# Designing an antibody Fv against a bacterial ubiquitin-like domain-containing protein

Target sequence (residues named without a prefix): MENKQDYDDEFIVNLTIDGSPYEEVEVKVTDPQKTIRDQIASIVAVFELPKLDNGGNPIQYLLGQFMDDGEDKILEFEDVDGREQALIDYNIQPGDHLHLISVPIAG

Starting Fv (heavy chain H: and light chain L:, each numbered sequentially): VH: QVQLVESGAEVKKPGSSVKVSCKASGGSFDDLDISWVRQAPGRGLEWMGRFFIPEGIINYAQNFPGRVTITADKSTSTVYMELRSLTSDDTAVYYCARALKRGRFGVWGQGTMVTVSS VL: AIRMTQSPSTLSASVGDRVTITCRASQTIGNNLAWYQQKPGKAPKLLIYDASTLESGVPSRFSGSGSGTEFTLTISSLQPDDFATYYCQQYQYLLELTFGQGTRLEIK

Co-folded model of the target and the binder:
């Protein structure tokens, strides 16, 4: 990699997106210090994911980490002190499996 | 006004890798949405992956699991595509292309012929 | 992945003919469809986007129509310069952009 002034802090992760016809896609995140909230906004923007479900209700997107026990650990937007969290705060590693979770908000 | 110029033709052996470059000029690099698309001789177009530079997101086509890496060097305004574990089925012209809006490709590089043969 | 199927695979026509090429998507893509022309040894050229909007500099004899899953590219009066291969491409689902397999237009 020719990386002076390059995107040096990139992660390659496996991303599953709720409602997608695709099983998993490899996504490289070039700024792991970006907040979880902003990462989700970027993913939604890049892939132009829907903001309303089929019933016209708003969709909330969350980012989860796949855990060995088969449960997703939600990557919270803020810690207990209200500080915005980033991928690096959750020790996300290259090759980790992340899940973009869509949560319908009842209308 | 954005122009894309690719690196020269390559001849490779099976099992090796190739890294093709795509130099962008005539615009702001940080605003570009660059895809790689290949075309085997006499065959159709196959999308390989995309670097959406404004948001720092790269995603790859499902047909190339673990074989494609897209990187960039902002200082030279260059995007790279590396394809690993080459076989003769990877013989193709490799294009970089800039998406204008919603993934339609208005600007294309001239194409890079990669020939994989023993 | 969204499959894009073009028909016919090869089309032979005479100068002056009206030519229609079709493209079918395996799922609805709204109007998020582009048409490209590719001549031998050259990169594809964008002709039409959003199903029916003509790209700047493209002759008015080219037109596109359709929405959802069925789309057509029409050349109203075929010219010798229109010999090429034509591809449709969907961009509704940005996780994996897909092209049709192509239609080769041969001028008699």
């Amino acid at each position: 990699m020719e990386n002076k002034q390059d995107y040096d802090d990139e992660f390659i992760v496996n991303l599953t997106i709720d409602g997608s016809p695709y099983e998993e896609v490899e996504v490289k995140v070039t700024d792991p210090q970006k907040t979880i909230r902003d990462q989700i906004a970027s993913i939604v923007a890049v892939f132009e994911l829907p903001k309303l479900d089929n019933g016209g209700n708003p969709i909330q997107y969350l980012l989860g980490q796949f855990m060995d026990d088969g449960e997703d650990k939600i990557l919270e937007f803020e810690d207990v002190d209200g500080r915005e969290q980033a991928l690096i705060d959750y020790n996300i590693q290259p090759g980790d499996h992340l899940h973009l979770i869509s949560v319908p908000i009842a209308g | 006004q954005v122009q894309l110029v690719e690196s020269g033709a390559e001849v490779k052996k099976p099992g090796s890798s190739v890294k093709v470059s795509c130099k962008a000029s005539g615009g702001s690099f940080d605003d570009l949405d660059i895809s790689w698309v290949r075309q085997a001789p006499g065959r159709g177009l196959e999308w390989m992956g995309r670097f959406f530079i404004p948001e720092g997101i790269i995603n790859y086509a499902q047909n190339f699991p673990g074989r494609v890496t897209i990187t960039a060097d902002k200082s030279t305004s260059t995007v790279y595509m590396e394809l690993r574990s080459l076989t003769s089925d990877d013989t193709a012209v490799y294009y970089c292309a800039r998406a204008l809006k919603r993934g339609r490709f208005g600007v294309w590089g001239q194409g890079t012929m990669v020939t994989v043969s023993s | 992945a969204i499959r894009m199927t073009q028909s016919p695979s090869t089309l032979s026509a005479s100068v002056g003919d009206r030519v229609t090429i079709t493209c079918r998507a395996s799922q609805t893509i709204g109007n998020n469809l582009a048409w490209y022309q590719q001549k031998p040894g050259k990169a594809p050229k964008l002709l039409i986007y959003d199903a029916s909007t003509l790209e700047s500099g493209v002759p008015s004899r080219f037109s596109g129509s359709g929405s959802g899953t069925e789309f057509t590219l029409t050349i109203s009066s075929l010219q010798p310069d229109d010999f090429a291969t034509y591809y449709c491409q969907q961009y509704q689902y940005l996780l994996e952009l897909t092209f049709g397999q192509g239609t080769r237009l041969e001028i008699k």

Nothing here is measured; all structures and effects on binding are a model's predictions.

## Candidate 1

H:Ile57 in CDR-H2 touches the target's Val46, and L:Leu94 in CDR-L3 touches Phe47 and Glu48. Should we worry that H:Ile57Trp with L:Leu94Phe might wreck binding?

Result: Yes, binding is predicted to worsen greatly, and no reliable bound arrangement emerges. Either larger side chain may crowd the target helix carrying Val46 and Phe47.

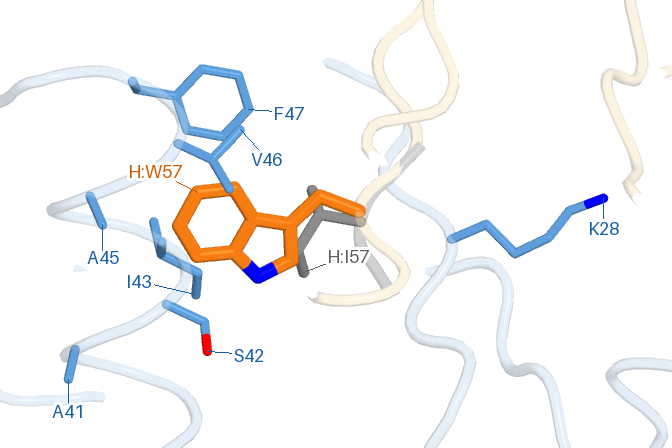
H:Ile57Trp overlaid on the earlier pose near Ile43, Val46 and Phe47, with the old side chain gray, the new orange and target residues blue. Dashes in these pictures mark polar contacts in a single prediction; the discussion ignores those that don't recur across predictions.

## Candidate 2

H:Phe51 contacts Tyr7 and Thr30, while H:Ile58 touches Lys28 and pairs with its backbone. With H:Phe51Tyr and H:Ile58Pro, is binding tightened or loosened?

Result: Greatly loosened, by prediction, with no dependable pose. Proline lacks an amide hydrogen and plausibly disrupts pairing with the target strand, though the tyrosine may contribute.

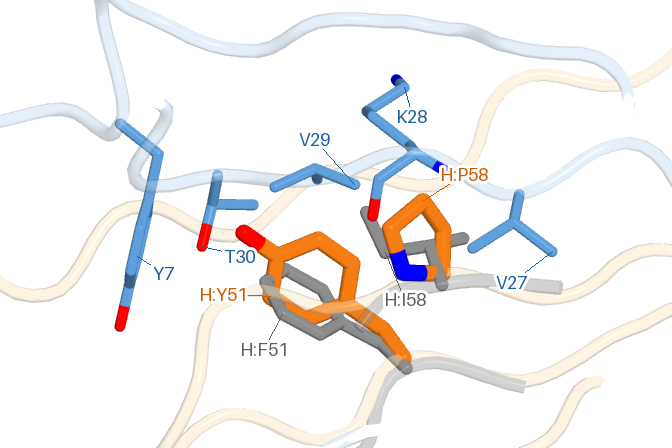
H:Ile58Pro and H:Phe51Tyr overlaid on the earlier pose near Tyr7, Lys28 and Thr30.

## Candidate 3

H:Arg102 in CDR-H3 forms a salt bridge with Glu48. Is H:Arg102Lys likely to gain or lose affinity?

Result: Likely neither; predicted affinity holds, and arginine stays. Lysine keeps the salt bridge, suggesting that either positive side chain serves.

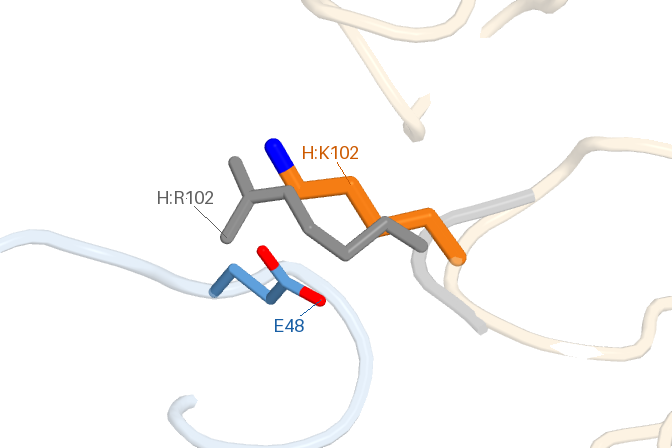
H:Arg102Lys beside Glu48.

## Candidate 4

H:Asn59 in CDR-H2 rests against Phe47. How does H:Asn59Asp fare compared with the current lead?

Result: It fares far worse in the model, which cannot place it reliably. The shape hardly changes, so the likely cost is burying a negative charge beside an aromatic ring.

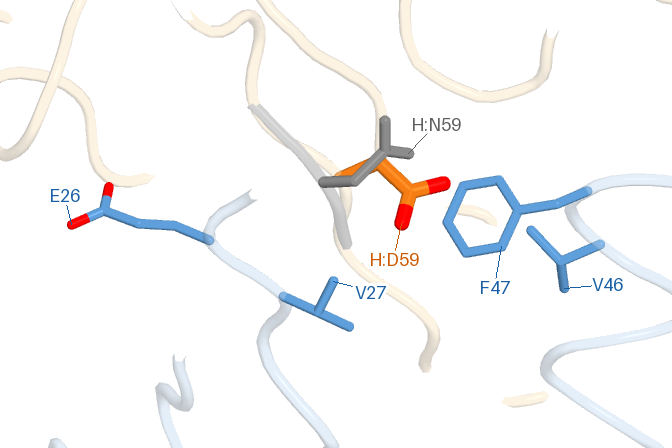
H:Asn59Asp overlaid on the earlier pose near Glu26 and Phe47.

## Candidate 5

H:Ile53 grazes Tyr7, while L:Leu95 sits among Ile17, Tyr22, Val25 and Phe47. Does H:Ile53Leu with L:Leu95Asp reduce binding?

Result: Yes, predicted binding falls sharply, leaving no convincing complex. A carboxylate in that hydrophobic pocket is the likelier cause, although neither mutation is tested alone.

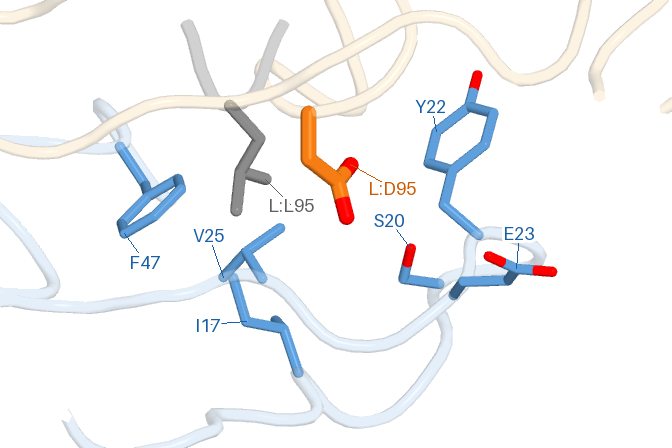
L:Leu95Asp with Ile17, Tyr22, Val25 and Phe47.

## Candidate 6

H:Ile57 leans on Val46. If we swap in H:Ile57Gly, does the binder hold on any differently?

Result: Yes, its predicted hold is far weaker and its placement uncertain. Glycine removes the side chain facing the helix and may also make CDR-H2 too flexible.

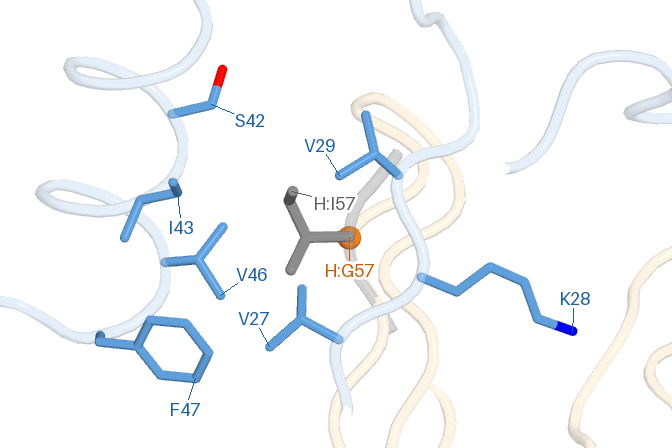
H:Ile57Gly overlaid on the earlier pose near Ser42, Ile43 and Val46.

## Candidate 7

In CDR-L3, L:Gln92 has no lasting target contact and L:Glu96 touches Tyr22. Is there reason to fear for binding with L:Gln92His and L:Glu96Ser?

Result: No, the pair is predicted to enhance it and becomes the current lead. L:Ser96 keeps the Tyr22 contact and adds a hydrogen bond through its backbone, while L:His92 makes no steady contact. H:Ile57 gains Ile43, though some other heavy-chain contacts lapse. The loop may sit better against Tyr22, but neither mutation can be credited alone.

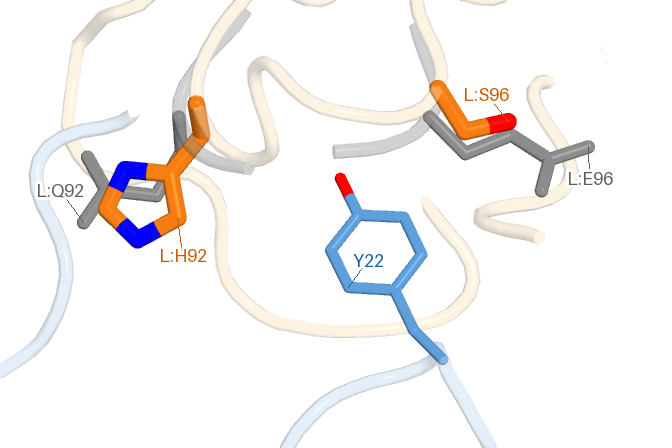
L:Glu96Ser and L:Gln92His with Tyr22.

## Candidate 8

L:Tyr93 touches Pro21 and Tyr22, and L:Ser96 touches Tyr22. Do L:Tyr93Trp and L:Ser96Trp together tighten or loosen binding?

Result: They loosen it, by the look of the prediction. L:Trp93 spreads onto Gly19 and Ser20 but loses this position's backbone hydrogen bond to Tyr22, while L:Trp96 keeps serine's contacts. The added bulk may strain the loop despite covering more target.

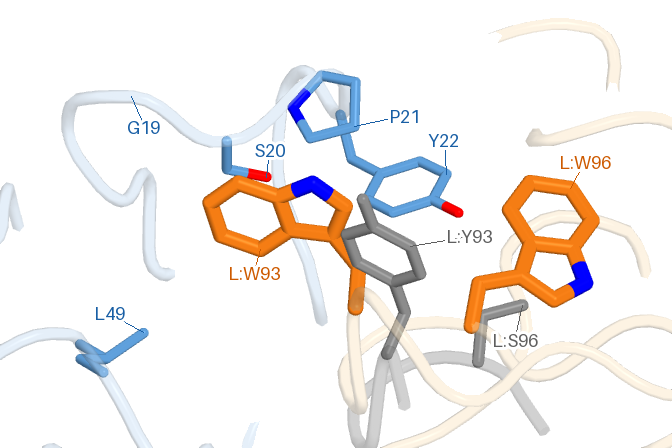
L:Tyr93Trp and L:Ser96Trp with Gly19, Ser20, Pro21 and Tyr22.

## Candidate 9

H:Ile58 now touches Thr30 while pairing with Lys28's backbone. Would H:Ile58Glu gain or lose affinity?

Result: It is expected to lose affinity. Glutamate keeps the backbone pairing and lies against Lys28 without forming a salt bridge. A β-branched, nonpolar residue probably supports this strand-like stretch better.

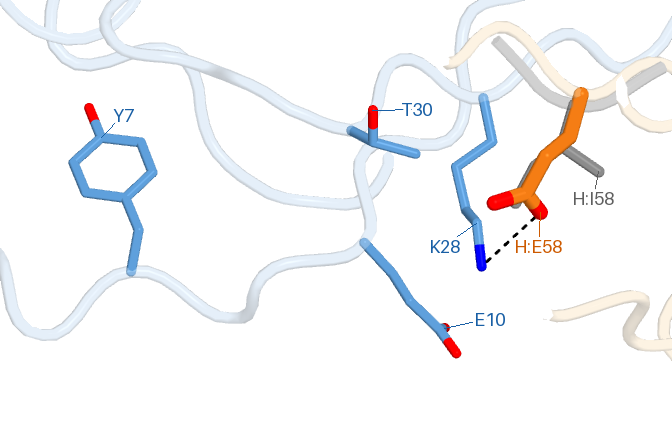
H:Ile58Glu with Tyr7, Glu10, Lys28 and Thr30.

## Candidate 10

H:Phe52 in CDR-H2 lies against Val46. How does H:Phe52Gly compare with the current lead?

Result: It fares far worse in the prediction, with no trustworthy pose. Removing the ring probably strips hydrophobic cover from the helix and slackens the binder's loop.

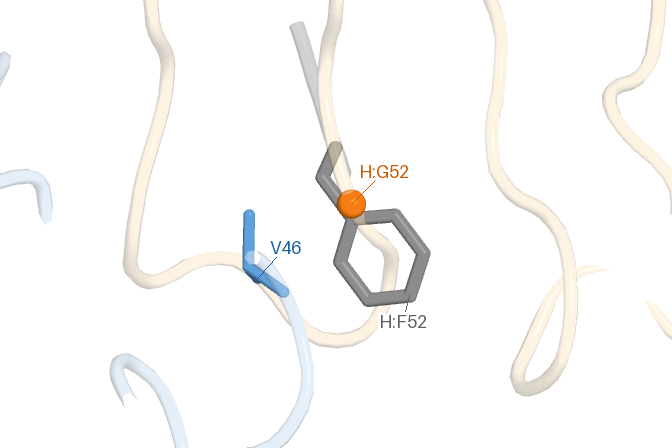
H:Phe52Gly with Val46.

## Candidate 11

L:Leu95 now contacts Leu15, Tyr22, Val25 and Phe47. Does swapping in L:Leu95Tyr change the binder's hold?

Result: Yes, it is predicted to hold on better and becomes the current lead. Tyrosine trades Leu15 for Ile17 and hydrogen-bonds to Ser20. Backbone hydrogen bonding to Tyr22 passes from L:95 and L:96 to L:Ile2. The ring seems to fill the hydrophobic pocket while its hydroxyl finds a polar partner at the rim.

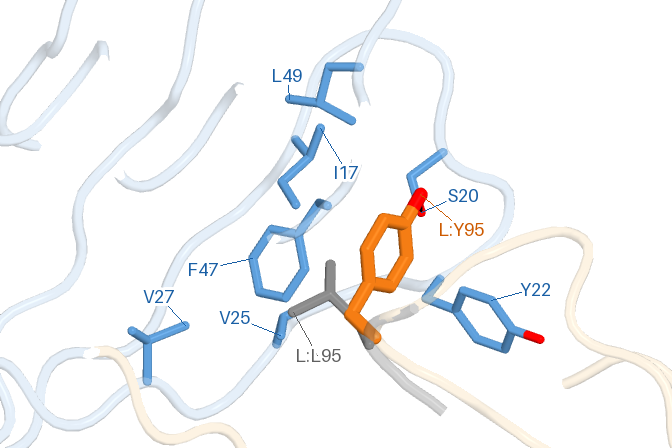
L:Leu95Tyr with Ile17, Ser20, Tyr22, Val25 and Phe47.

## Candidate 12

H:Glu55 hydrogen-bonds to Ser42 and, through its backbone, to Lys34; both it and H:Ile57 touch Ser42 and Val46. Should H:Glu55His with H:Ile57Trp worry us?

Result: Yes, binding is predicted to worsen greatly. H:His55 keeps Ser42 but loses Lys34, and H:Trp57 reaches Val27, Ile43, Val46 and Phe47. The binder shifts, breaking H:Gly56's backbone pairing with Thr30. Tryptophan may wedge the loop away, which fits candidate 1, but neither candidate isolates it.

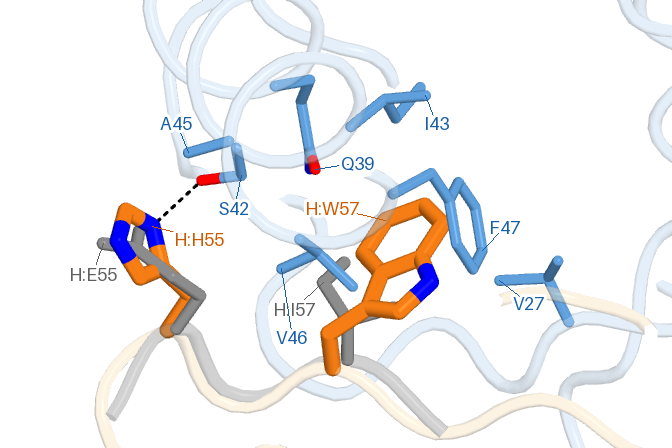
H:Ile57Trp and H:Glu55His with Val27, Ser42, Ile43, Val46 and Phe47.

## Candidate 13

H:Phe52 covers Val46, and L:Ser96 touches and hydrogen-bonds to Tyr22. Does H:Phe52Arg with L:Ser96Asp reduce binding?

Result: Yes, computed binding drops steeply, and the complex is uncertain. Arginine probably suits the nonpolar Val46 poorly, though aspartate beside Tyr22 may also carry a cost.

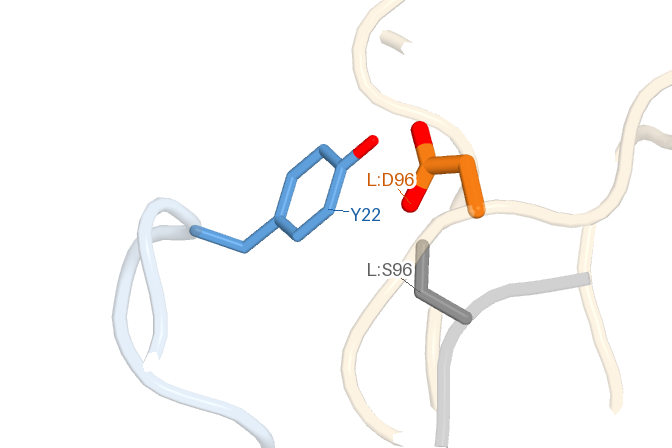
L:Ser96Asp with Tyr22.

## Candidate 14

L:Tyr91 in CDR-L3 makes no persistent target contact. With L:Tyr91Gln, is binding tighter or looser?

Result: Tighter, according to the model, making this the current lead. Glutamine makes no steady contact either. Elsewhere, H:Asn59 gains a hydrogen bond to Glu26's backbone, L:Ala1 pairs with Pro21's backbone, and H:Arg102 exchanges its Glu48 salt bridge for a backbone hydrogen bond. The effect appears indirect, and the contacts do not reveal its origin.

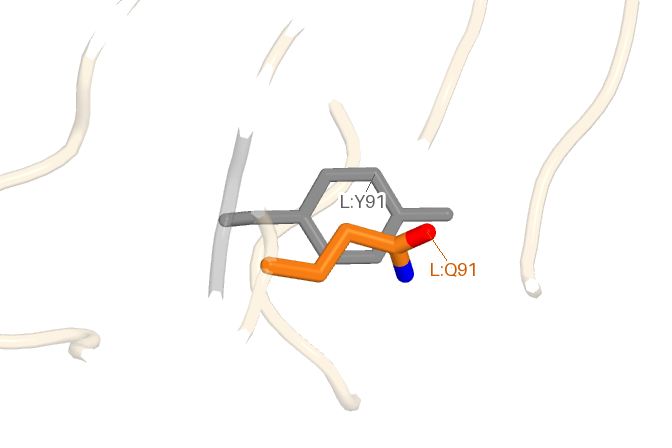
L:Tyr91Gln, with no target residue close enough to draw.

## Candidate 15

L:Tyr95 occupies the pocket between Ile17, Tyr22, Val25 and Phe47, while L:Thr98 only brushes Tyr22. Is affinity likely to rise or fall with L:Tyr95Lys and L:Thr98Val?

Result: It is predicted to fall heavily, with no well-defined pose. As in candidate 5, charge in the pocket is the main suspect, though the second mutation cannot be cleared.

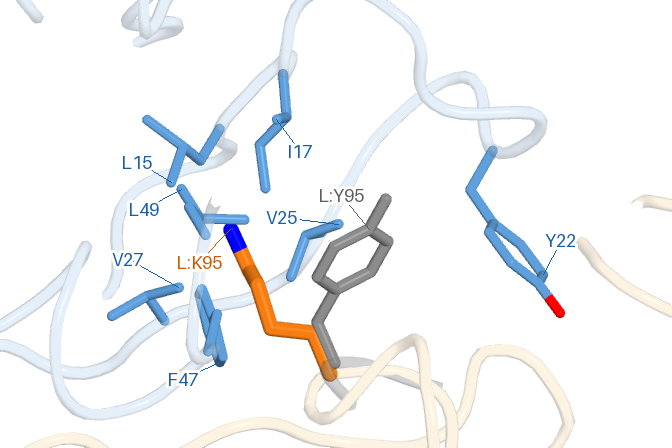
L:Tyr95Lys overlaid on the earlier pose near Ile17, Tyr22, Val25 and Phe47.

## Candidate 16

Besides filling that pocket, L:Tyr95 hydrogen-bonds to Ser20. How does L:Tyr95Ile fare against the current lead?

Result: It is predicted to fare worse. Isoleucine keeps the hydrophobic partners but loses Ser20, and H:Asn59's bond to Glu26 lapses. New hydrogen bonds from L:Ser96 and L:Thr98 to Tyr22 apparently do not replace tyrosine's reach and hydroxyl.

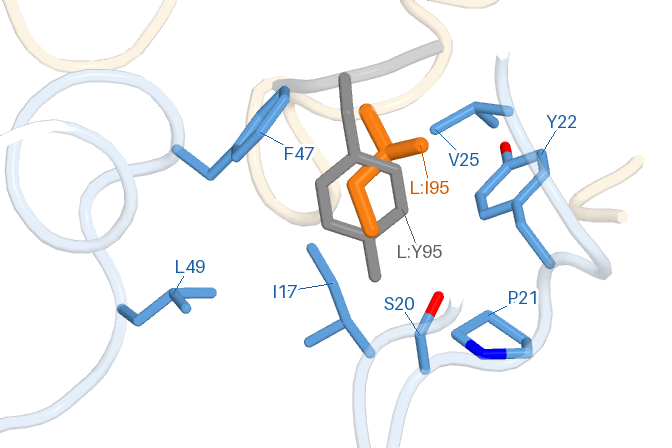
L:Tyr95Ile with Ile17, Ser20, Tyr22, Val25 and Phe47.

## Candidate 17

In CDR-H2, H:Arg50 hydrogen-bonds to Val46's backbone, and H:Ile58 touches and pairs with Lys28. With H:Arg50Ile and H:Ile58Val swapped in, does the binder hold on differently?

Result: Yes, its modelled hold improves, and it becomes the current lead. H:Val58 preserves the Lys28 contacts, while H:Ile50 has no steady target partner. H:Phe51 gains Thr30, H:Phe52 gains Phe47 and H:Ile57 gains Ile43, although H:Glu55 loses its hydrogen bond to Ser42. Together the mutations may let the loop pack more closely, outweighing the lost bonds.

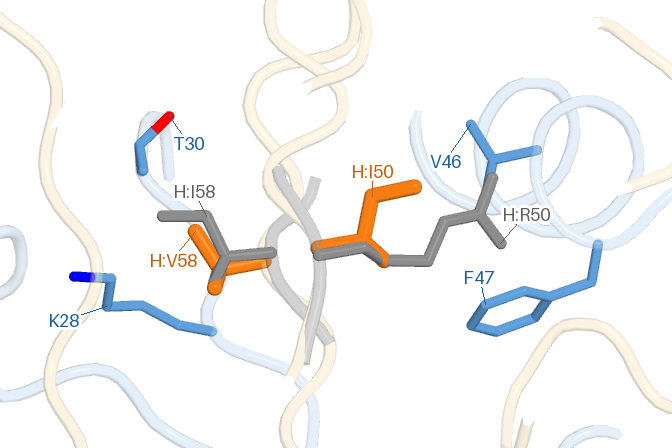
H:Ile58Val and H:Arg50Ile with Lys28, Thr30, Val46 and Phe47.

## Candidate 18

L:Leu94 rests on Phe47 and Glu48 at the helix's end. Does L:Leu94Asn reduce binding?

Result: Yes, it greatly reduces predicted binding. Asparagine retains only Phe47, while H:Phe52 loses Phe47, H:Asn59 loses its Glu26 bond and L:Gln27 loses Pro21. Leucine probably completes a hydrophobic cluster that a polar amide cannot sustain.

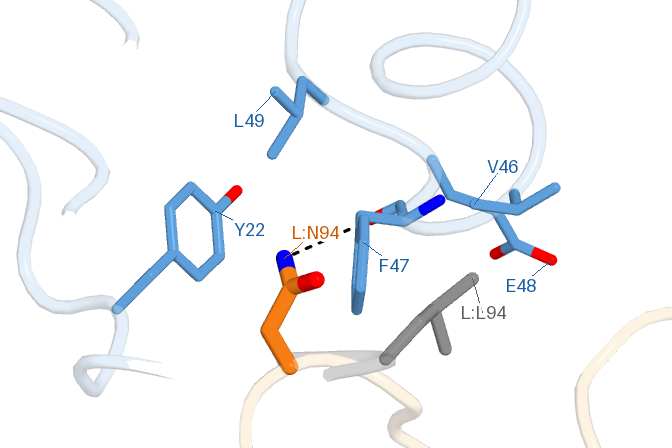
L:Leu94Asn with Val46, Phe47, Glu48 and Leu49.

## The final design and the target's preferences

Candidate 17 is the best overall and is predicted to bind far better than the start. It carries H:Arg50Ile, H:Ile58Val, L:Tyr91Gln, L:Gln92His, L:Leu95Tyr and L:Glu96Ser.

Final sequence: VH: QVQLVESGAEVKKPGSSVKVSCKASGGSFDDLDISWVRQAPGRGLEWMGIFFIPEGIVNYAQNFPGRVTITADKSTSTVYMELRSLTSDDTAVYYCARALKRGRFGVWGQGTMVTVSS VL: AIRMTQSPSTLSASVGDRVTITCRASQTIGNNLAWYQQKPGKAPKLLIYDASTLESGVPSRFSGSGSGTEFTLTISSLQPDDFATYYCQQQHYLYSLTFGQGTRLEIK

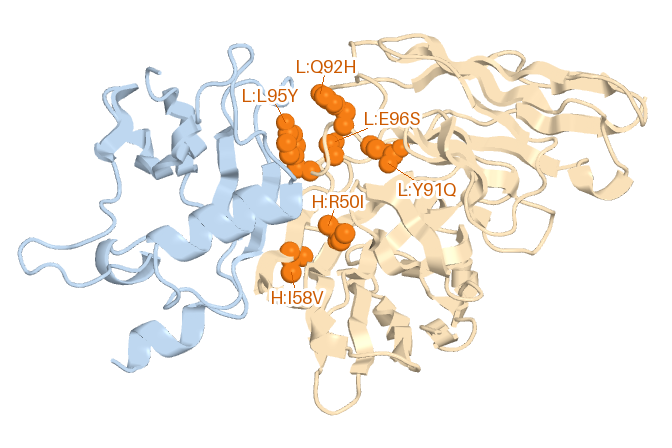
The final complex, with the target pale blue, the binder pale orange and side chains that differ from the start as orange spheres.

The predictions favor hydrophobic cover for the target helix from Ser42 to Phe47, supplied by H:Phe52, H:Ile57 and L:Leu94. In the neighbouring pocket they prefer tyrosine at L:95 to leucine or isoleucine, probably because it also bonds to Ser20. Along Glu26 to Thr30, they favor backbone pairing by H:Gly56, H:58 and H:Tyr60, with valine or isoleucine at H:58 and neutral asparagine at H:59.

Arginine and lysine appear interchangeable at H:102. Supporting positions matter too: glutamine is favored at L:91 and, as members of mutation pairs, so are H:Ile50, L:His92 and the small L:Ser96 beside Tyr22.

The predictions argue against glycine at H:52 or H:57, acidic residues at H:58 or H:59, and asparagine at L:94. On the weaker evidence of paired mutations, they also discourage charge at L:95 or H:52, proline at H:58, and tryptophan at H:57 or at L:93 and L:96 together.